# Tuning a minibinder to the mixed surface of LolA

A surface that mixes oily side chains with charged ones poses a chemical problem: a binder must cover the hydrophobic groups without stranding polar groups away from water. This site on LolA, the outer membrane lipoprotein carrier protein of Pseudomonadaceae, is such a surface, and the starting binder is a helical protein of 93 residues.

Target sequence: MISRSVRVVGLLALASLPAYAKSSDKELLKHLRTNVPECGQFEQSRWLADFDMHLNSRGTFQRQTDGLIWQTIQPVQSQVVLSENNPDLPLGYQAILPIFNGLLVGNWQSLDQYFATQLSGTVENWRAELTPRNEQVAAQLTDLVIEGAAQLERIAISFGDGDRMDIRLTETPCPTPVETQ

Starting binder: MTREEKKKEREEAYEKARKAIISQFEFIRERAKEQGKEKEFEEMLKDFPDENLKKKLEVMLEEAKKGEKKISLNSLFVLAEYVKLLGKELKKE

This is the structural model for those sequences.
Amino acid sequence: MISRSVRVVGLLALASLPAYAKSSDKELLKHLRTNVPECGQFEQSRWLADFDMHLNSRGTFQRQTDGLIWQTIQPVQSQVVLSENNPDLPLGYQAILPIFNGLLVGNWQSLDQYFATQLSGTVENWRAELTPRNEQVAAQLTDLVIEGAAQLERIAISFGDGDRMDIRLTETPCPTPVETQ
Amino acid sequence: MTREEKKKEREEAYEKARKAIISQFEFIRERAKEQGKEKEFEEMLKDFPDENLKKKLEVMLEEAKKGEKKISLNSLFVLAEYVKLLGKELKKE
């Protein structure tokens, strides 16, 4: 049995440093905010806790100036424009709109207003955990984790109702605009 | 409106949503059988409701009637929209 007071320095080290980045926080934060795929593929799993059920989907995404084209290809083809200016945004997408605008479109001021960020890792393998700053945000989203390497690769959301969403991203070349008649 | 009246209203809303969701999946499965596309449909729906979900919905409804558990309306909306999109796709065929 180890005495509680024997290794005070060791206990402080264990308690105080679980998530500090090895690079400067400024360098890591700049890296994650500037290395986000403009176009890519996604694989998404949404856990519906009340139904004990996963909804899985795959598709593509493309960044726009003030929004994001989110195109599901499987299991059913559909397209959603994730933008504040979309009057037809389905209710299931409204909770994730500010997250995706922050992460994939670059509206980081919105995320900083609502979440505290804890960074860890290096520019080659980083993780950020975003936690709500207040109770109203926590009622909607309890936790947001993002991870990446050269670019953002994973978004994991825990919702206040017990649902979860896990999205893996792979960069692809953007489509070349085609003008046809 | 009394507390008991609000509870009854919520129970009726949950029962209506449950029946609608179960009814949509059963309709889509039968349509796929009629078109000879049952294998493709089952691959699409391997994470969709089956007898286990049906039993879970029945239990959740009984708990809601007692006022012991509330189903998240956001989860219901997500599932309902997913089922609606799937049903629309099958009707085009």

Every structure here is model-generated, and every binding effect is predicted from those structures rather than measured. Mutations are always in the binder, and each candidate is built on the running best and compared with it.

## 1. Ile71His + Asn74His + Val78Ser

Loop residue Ile71 rests on target Asp50 and Phe51. In helix 4, Asn74 grazes target Leu91 and Asp161, and Val78 meets target Arg46.

The predicted association is disfavored relative to the running best. No reliable pose emerges, but making two hydrophobic contact residues polar is a plausible cost.

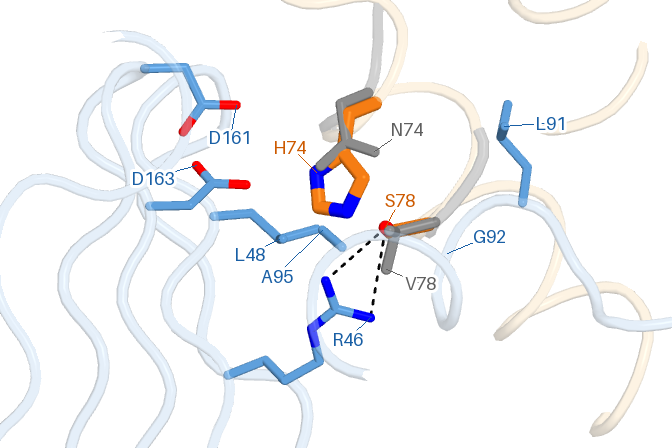
Val78Ser and Asn74His near target Arg46, Leu91 and Asp161, with old side chains gray, new ones orange and target residues blue. Only one of the repeated predictions is pictured each time, with dashes for its possible hydrogen bonds; a bond that most other predictions lack is treated as absent in the text.

## 2. Lys56Leu + Leu76Ile + Leu86Phe

Lys56, in helix 3, brushes target Phe51 and Asp52. In helix 4, Leu76 contacts target Phe51 and Leu86 contacts target Val76.

This variant's predicted binding underperforms the running best. Its placement is uncertain, though all the new residues are hydrophobic, so shape may matter as well as oiliness.

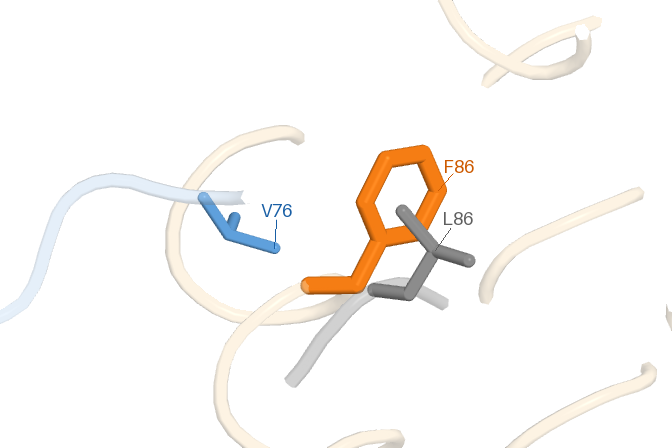
Leu86Phe beside target Val76.

## 3. Leu57Met + Leu85Tyr

Leu57, in helix 3, lies against target Phe51, and Leu85, in helix 4, against target Val76 and Ser78.

Predicted affinity is far lower, and the model settles on no pose. Tyrosine may be too bulky here, or flexible methionine a poorer fit than leucine.

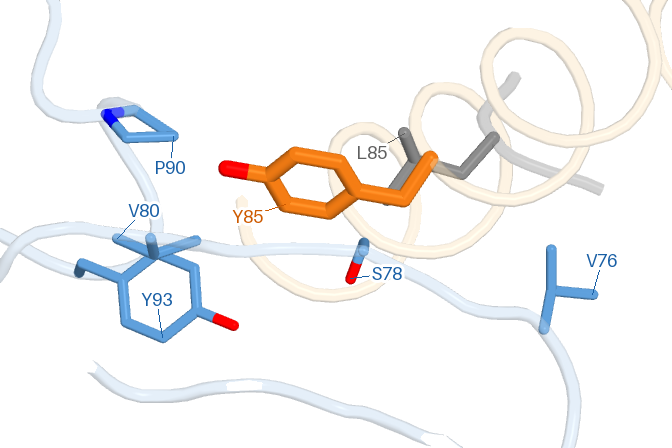
Leu85Tyr near target Val76, Ser78 and Tyr93.

## 4. Ser75Ile + Glu89Ser

In helix 4, Ser75 touches target Phe51 and hydrogen-bonds to target Asp163, while Glu89 leans on target Val76.

The computed association is strongly disfavored, with no dependable structure. Isoleucine lacks serine's hydroxyl and could leave the aspartate unpartnered, although shortening Glu89 may also contribute.

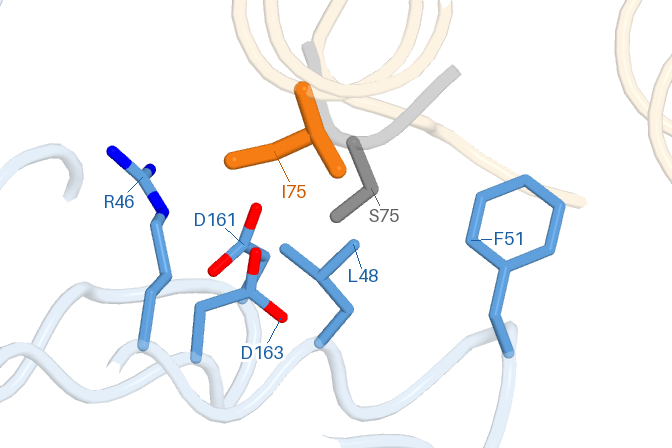
Ser75Ile among target Phe51, Asp161 and Asp163.

## 5. Leu53Phe + Phe77Asp + Leu85Ala

Leu53, in helix 3, contacts target Phe51. Phe77, in helix 4, covers target Leu91, and Leu85 meets target Val76 and Ser78.

This variant's predicted binding outperforms the running best, and all three mutations are carried forward.

Phe53 reaches target Met53 as well as Phe51. Asp77 still touches target Leu91 and hydrogen-bonds to the backbone of target Leu91 and Gly92. Ala85 only skims target Val76, while binder Val78 gains target Leu48. Broader aromatic packing and a carboxylate suited to backbone NH groups could both help, but their effects are not separated.

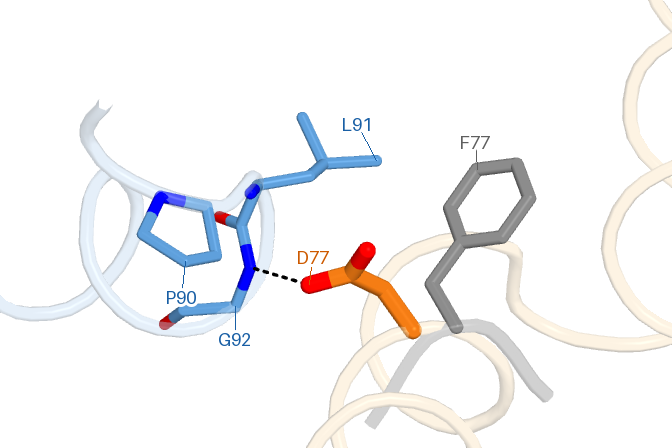
Phe77Asp beside target Pro90, Leu91 and Gly92.

## 6. Ile71Phe + Val78Gly

Ile71 now contacts target Asp50, and Val78 spans target Arg46 and Leu48.

Modelled affinity is far lower, without a trustworthy pose. Glycine removes the packing side chain and tends to destabilize helices, while phenylalanine may crowd the loop.

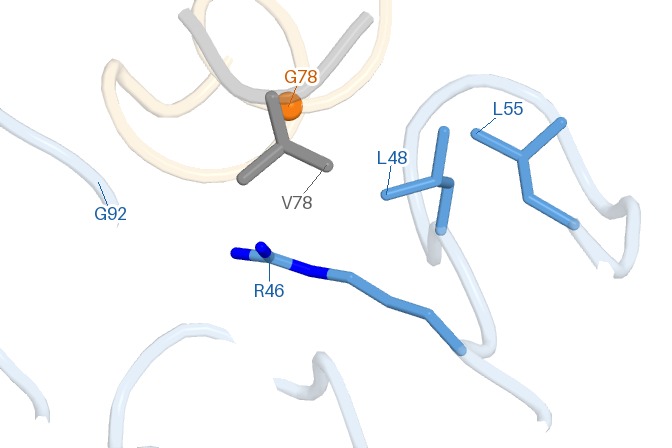
Val78Gly near target Arg46 and Leu48.

## 7. Met44Ile + Asp77Val + Leu86His

Met44, in helix 2, touches target Pro75. Asp77 bonds to the backbone of target Leu91 and Gly92, and Leu86 contacts target Val76.

The predicted association is disfavored. Ile44 and His86 both meet target Val76, and binder Met60 loses target Asp50. Val77 keeps target Leu91 but cannot form aspartate's hydrogen bonds. Binder Glu81 takes them over, so their loss alone is an incomplete explanation.

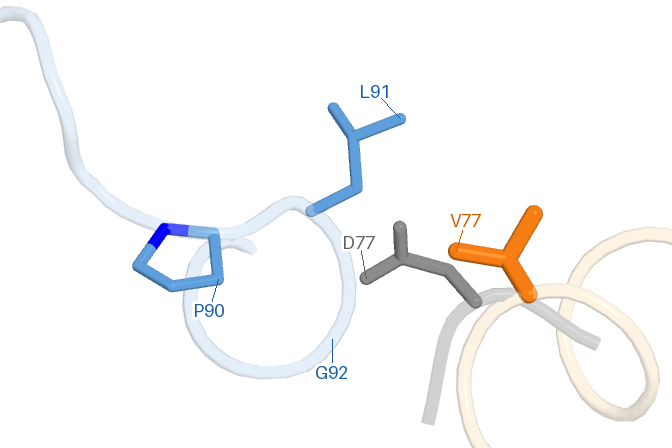
Asp77Val beside target Leu91 and Gly92.

## 8. Glu40Gln + Met60Leu

Glu40, in helix 2, has no lasting target contact. Met60, in helix 3, lies on target Asp50 and Phe51.

This variant's computed binding parallels the running best, which stays in place. Leu60 keeps only target Phe51, binder Tyr82 bonds to the backbone of target Asn56, and binder Leu86 gains target Pro75. Gains and losses may cancel.

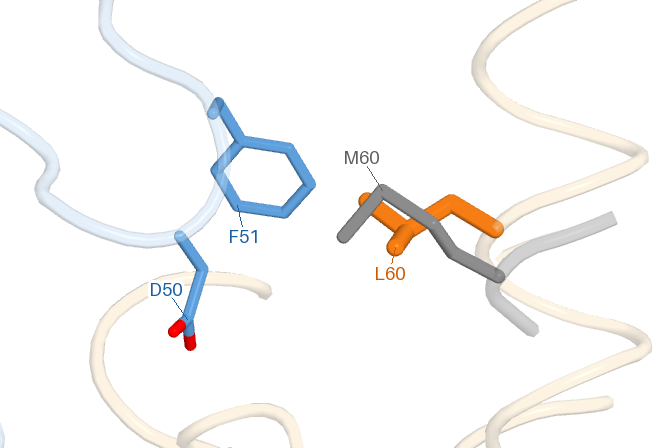
Met60Leu beside target Asp50 and Phe51.

## 9. Asp77Met + Tyr82Phe

Asp77 holds the backbone of target Leu91 and Gly92. Tyr82, in helix 4, rests on target Leu55 and Pro75.

Predicted affinity is lower. The binder shifts, putting Met77 against target Gly92, Tyr93, Ile96 and Met165, and Phe82 against target Val76. Binder Ser72 loses its bond to target Asp161. The new hydrophobic contacts apparently do not repay the lost polar anchors.

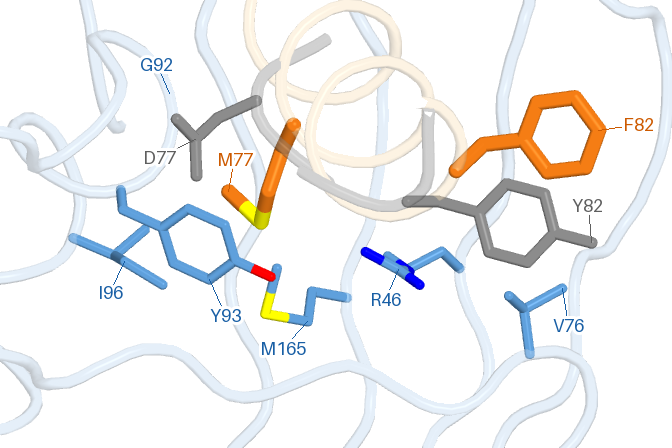
Asp77Met and Tyr82Phe near target Val76, Tyr93, Ile96 and Met165, with the old binder laid onto the new pose.

## 10. Ile71Ser + Lys92Tyr

Ile71 sits against target Asp50, and Lys92, late in helix 4, grazes target Gln77.

The modelled association is strongly disfavored, and the pose is unresolved. Histidine, phenylalanine and serine at binder position 71 have all accompanied losses, suggesting a need for isoleucine's shape, though none appears alone.

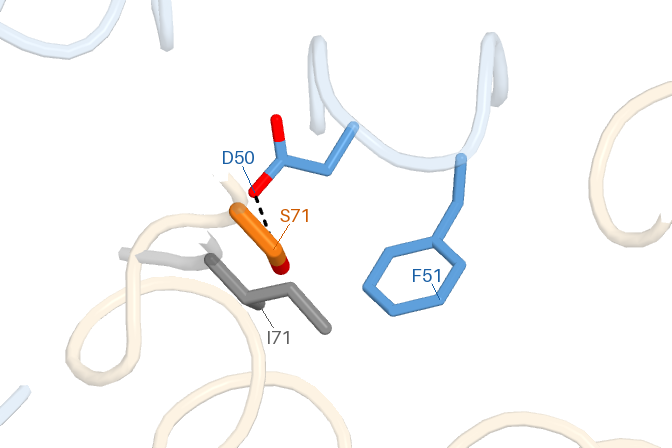
Ile71Ser beside target Asp50 and Phe51.

## 11. Lys91Glu + Glu93Asp

Lys91 ends helix 4 and Glu93 is the binder's last residue. Neither has a steady target contact.

This variant's predicted binding far outperforms the running best, and both mutations are kept.

The new residues also stay clear of the target. Elsewhere, binder loop residue Asp47 now touches target Leu55 and bonds to the backbone of target Asn56, while binder Tyr82 trades target Pro75 for target Met53. The more negative tail might influence how the binder sits, but the contacts do not reveal how.

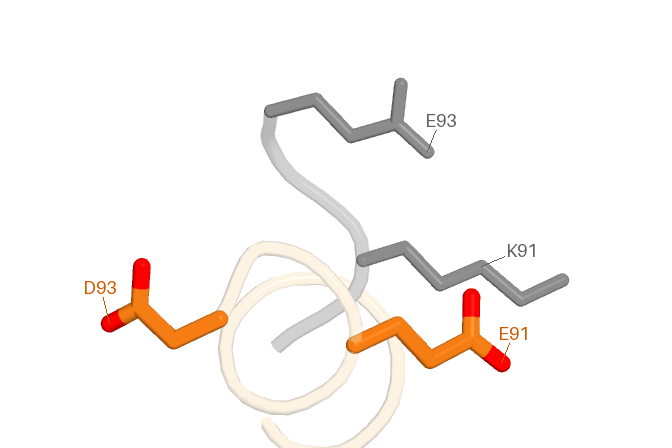
Lys91Glu and Glu93Asp, with no target residue close enough to draw.

## 12. Leu57Ile + Lys88Glu

Leu57 contacts target Phe51, while Lys88, in helix 4, has no regular partner on the target.

Predicted affinity is far lower. Ile57 retains target Phe51 and Glu88 stays free, but binder Asp47 loses target Leu55 and Asn56, and binder Tyr82 returns from target Met53 to Pro75. Isoleucine branches close to the backbone and may nudge helix 3.

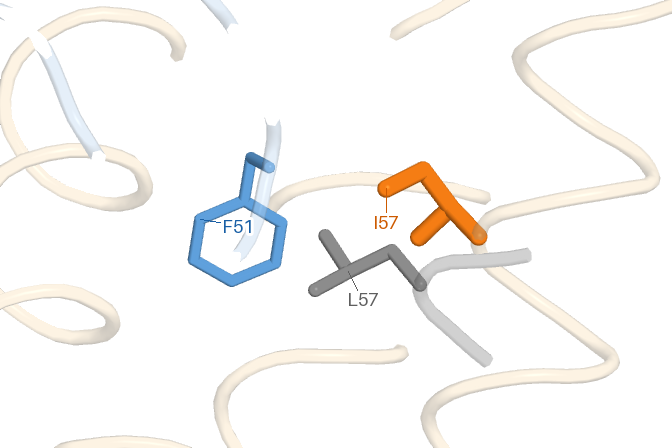
Leu57Ile beside target Phe51.

## 13. Leu57Ile + Met60Leu + Lys88Glu

Leu57 and Met60 share target Phe51, and Lys88 is away from the interface.

The computed association is strongly disfavored. Ile57 and Leu60 both reach target Phe51. Binder Tyr82 bonds to the backbone of target Asn56, but this apparently cannot make up for binder Asp47 releasing target Leu55 and Asn56.

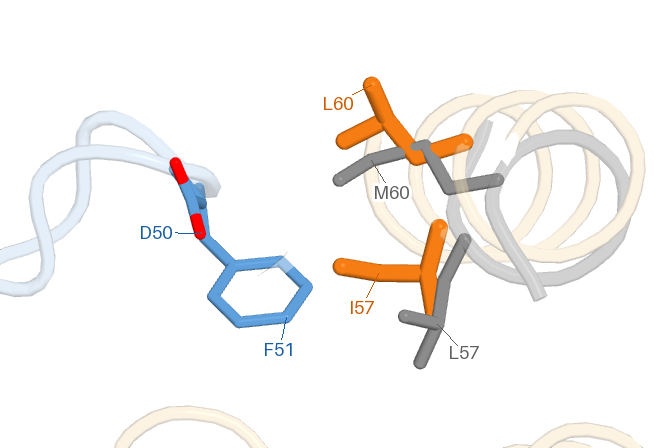
Met60Leu and Leu57Ile near target Asp50 and Phe51.

## 14. Leu57Ile + Glu58Lys

Leu57 lies on target Phe51, while its neighbor Glu58 makes no persistent target contact.

This variant's predicted binding falls far short of the running best. With no credible pose, the branching change and the charge reversal both remain possible causes.

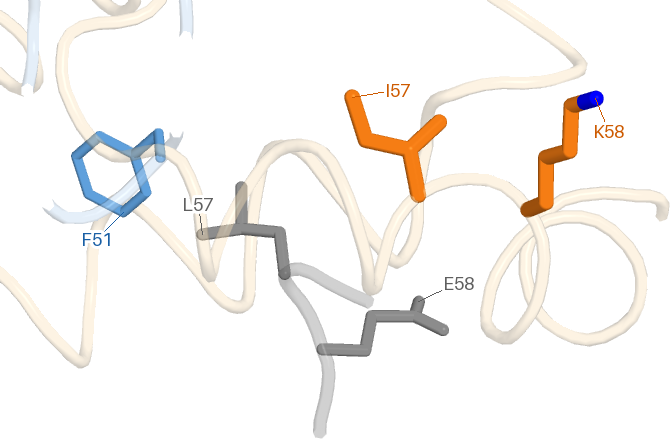
Leu57Ile and Glu58Lys near target Phe51, with the variant laid onto the earlier design's pose.

## 15. Leu57Ile + Met60Leu

Both original side chains meet target Phe51 from helix 3.

Modelled affinity is far lower. Ile57 keeps that contact, but Leu60 only brushes target Asp50 and Phe51. Binder Asp47 again loses target Leu55 and Asn56, and binder Val78 loses target Leu48, suggesting a looser fit overall.

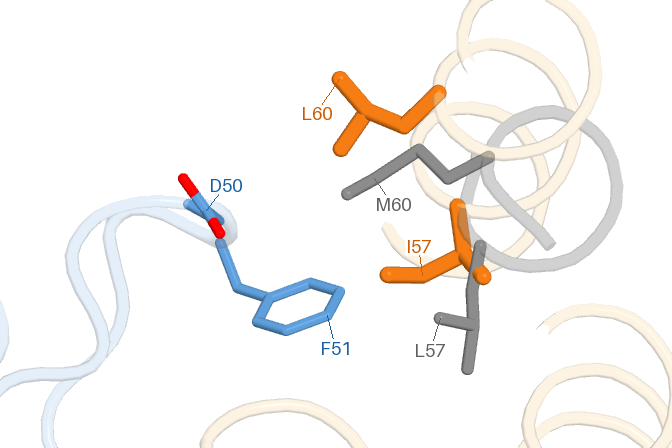
Met60Leu and Leu57Ile beside target Asp50 and Phe51.

## 16. Glu40Gln + Leu57Ile

Glu40 has no stable target partner, and Leu57 contacts target Phe51.

The predicted association is strongly disfavored. Gln40 grazes target Pro75 and Ile57 stays on target Phe51, yet binder Asp47 lets go of target Leu55 and Asn56. Leu57Ile accompanies large losses with varied companions, which casts suspicion on it without isolating it.

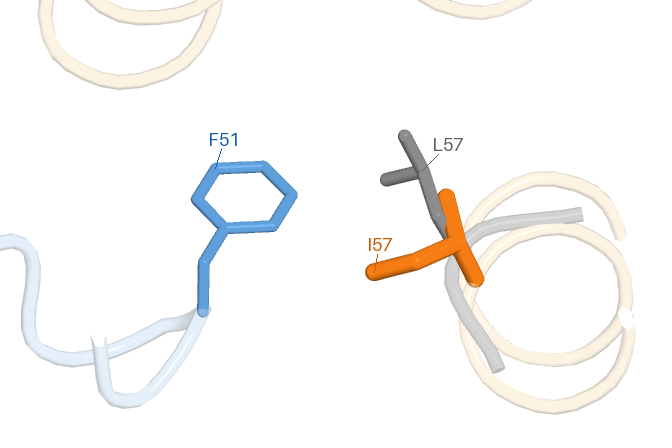
Leu57Ile next to target Phe51.

## 17. Glu40Gln + Met60Leu

The pair from candidate 8 returns on the current running best, where Glu40 remains off the target and Met60 touches target Phe51.

This variant's predicted binding greatly underperforms the running best. Gln40 stays free and Leu60 keeps target Phe51, but binder Asp47 loses target Leu55 and Asn56 even with Leu57 intact. The pair may have been neutral earlier because that Asp47 arrangement had not yet formed.

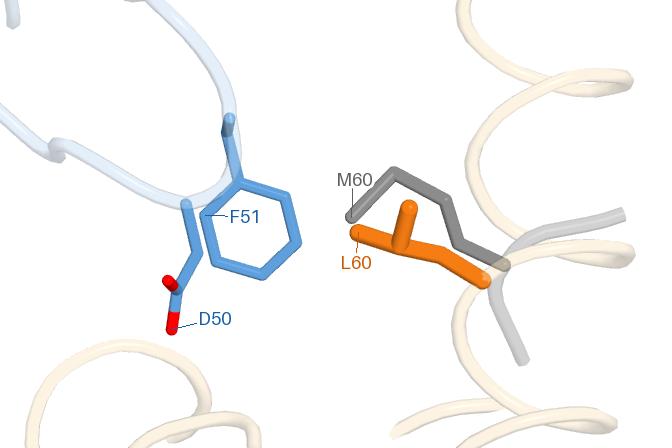
Met60Leu near target Asp50 and Phe51.

## What this target wants from a binder

The overall best is candidate 11, carrying Leu53Phe + Phe77Asp + Leu85Ala + Lys91Glu + Glu93Asp. It is predicted to bind far better than the start, with a confidently modelled interface.

Final binder: MTREEKKKEREEAYEKARKAIISQFEFIRERAKEQGKEKEFEEMLKDFPDENFKKKLEVMLEEAKKGEKKISLNSLDVLAEYVKALGKELEKD

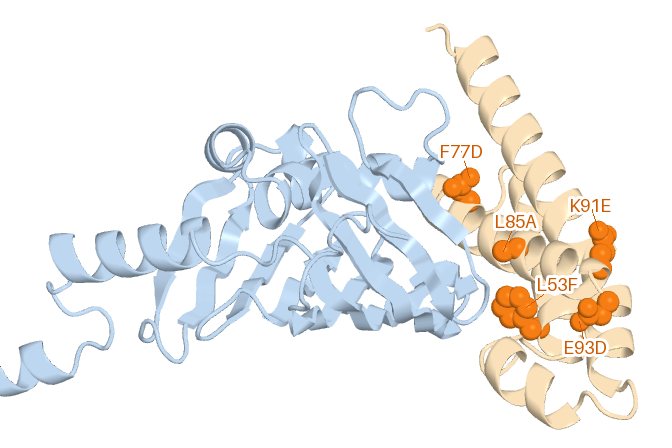
The whole final complex, with the target pale blue, the binder pale orange and side chains that differ from the start as orange spheres.

The predictions favor a fitted hydrophobic cluster around target Phe51, supplied by binder Phe53, Leu57, Met60, Ile71, Leu76 and Leu79. Along helix 4, Val78 covers target Arg46 and Leu48, Tyr82 covers target Met53 and Leu55, and Ala85, Leu86 and Glu89 meet target Val76.

They also favor short polar side chains as anchors: binder Ser72 to target Asp161, with a backbone bond to target Asp50; Ser75 to target Asp163; Asp77 to the backbone of target Leu91 and Gly92; and Asp47 to target Asn56. The acidic tail of binder Glu91 and Asp93 is favored too, for reasons that remain unclear.

Because every candidate combines mutations, the warnings are inferences. The predictions discourage hydrophobic residues at binder positions 75 and 77, shrinking Val78, enlarging position 85, and replacing Ile71 or Leu57. Above all, they caution against mild-looking swaps that keep their local contact with target Phe51 while binder Asp47 slips off target Leu55 and Asn56.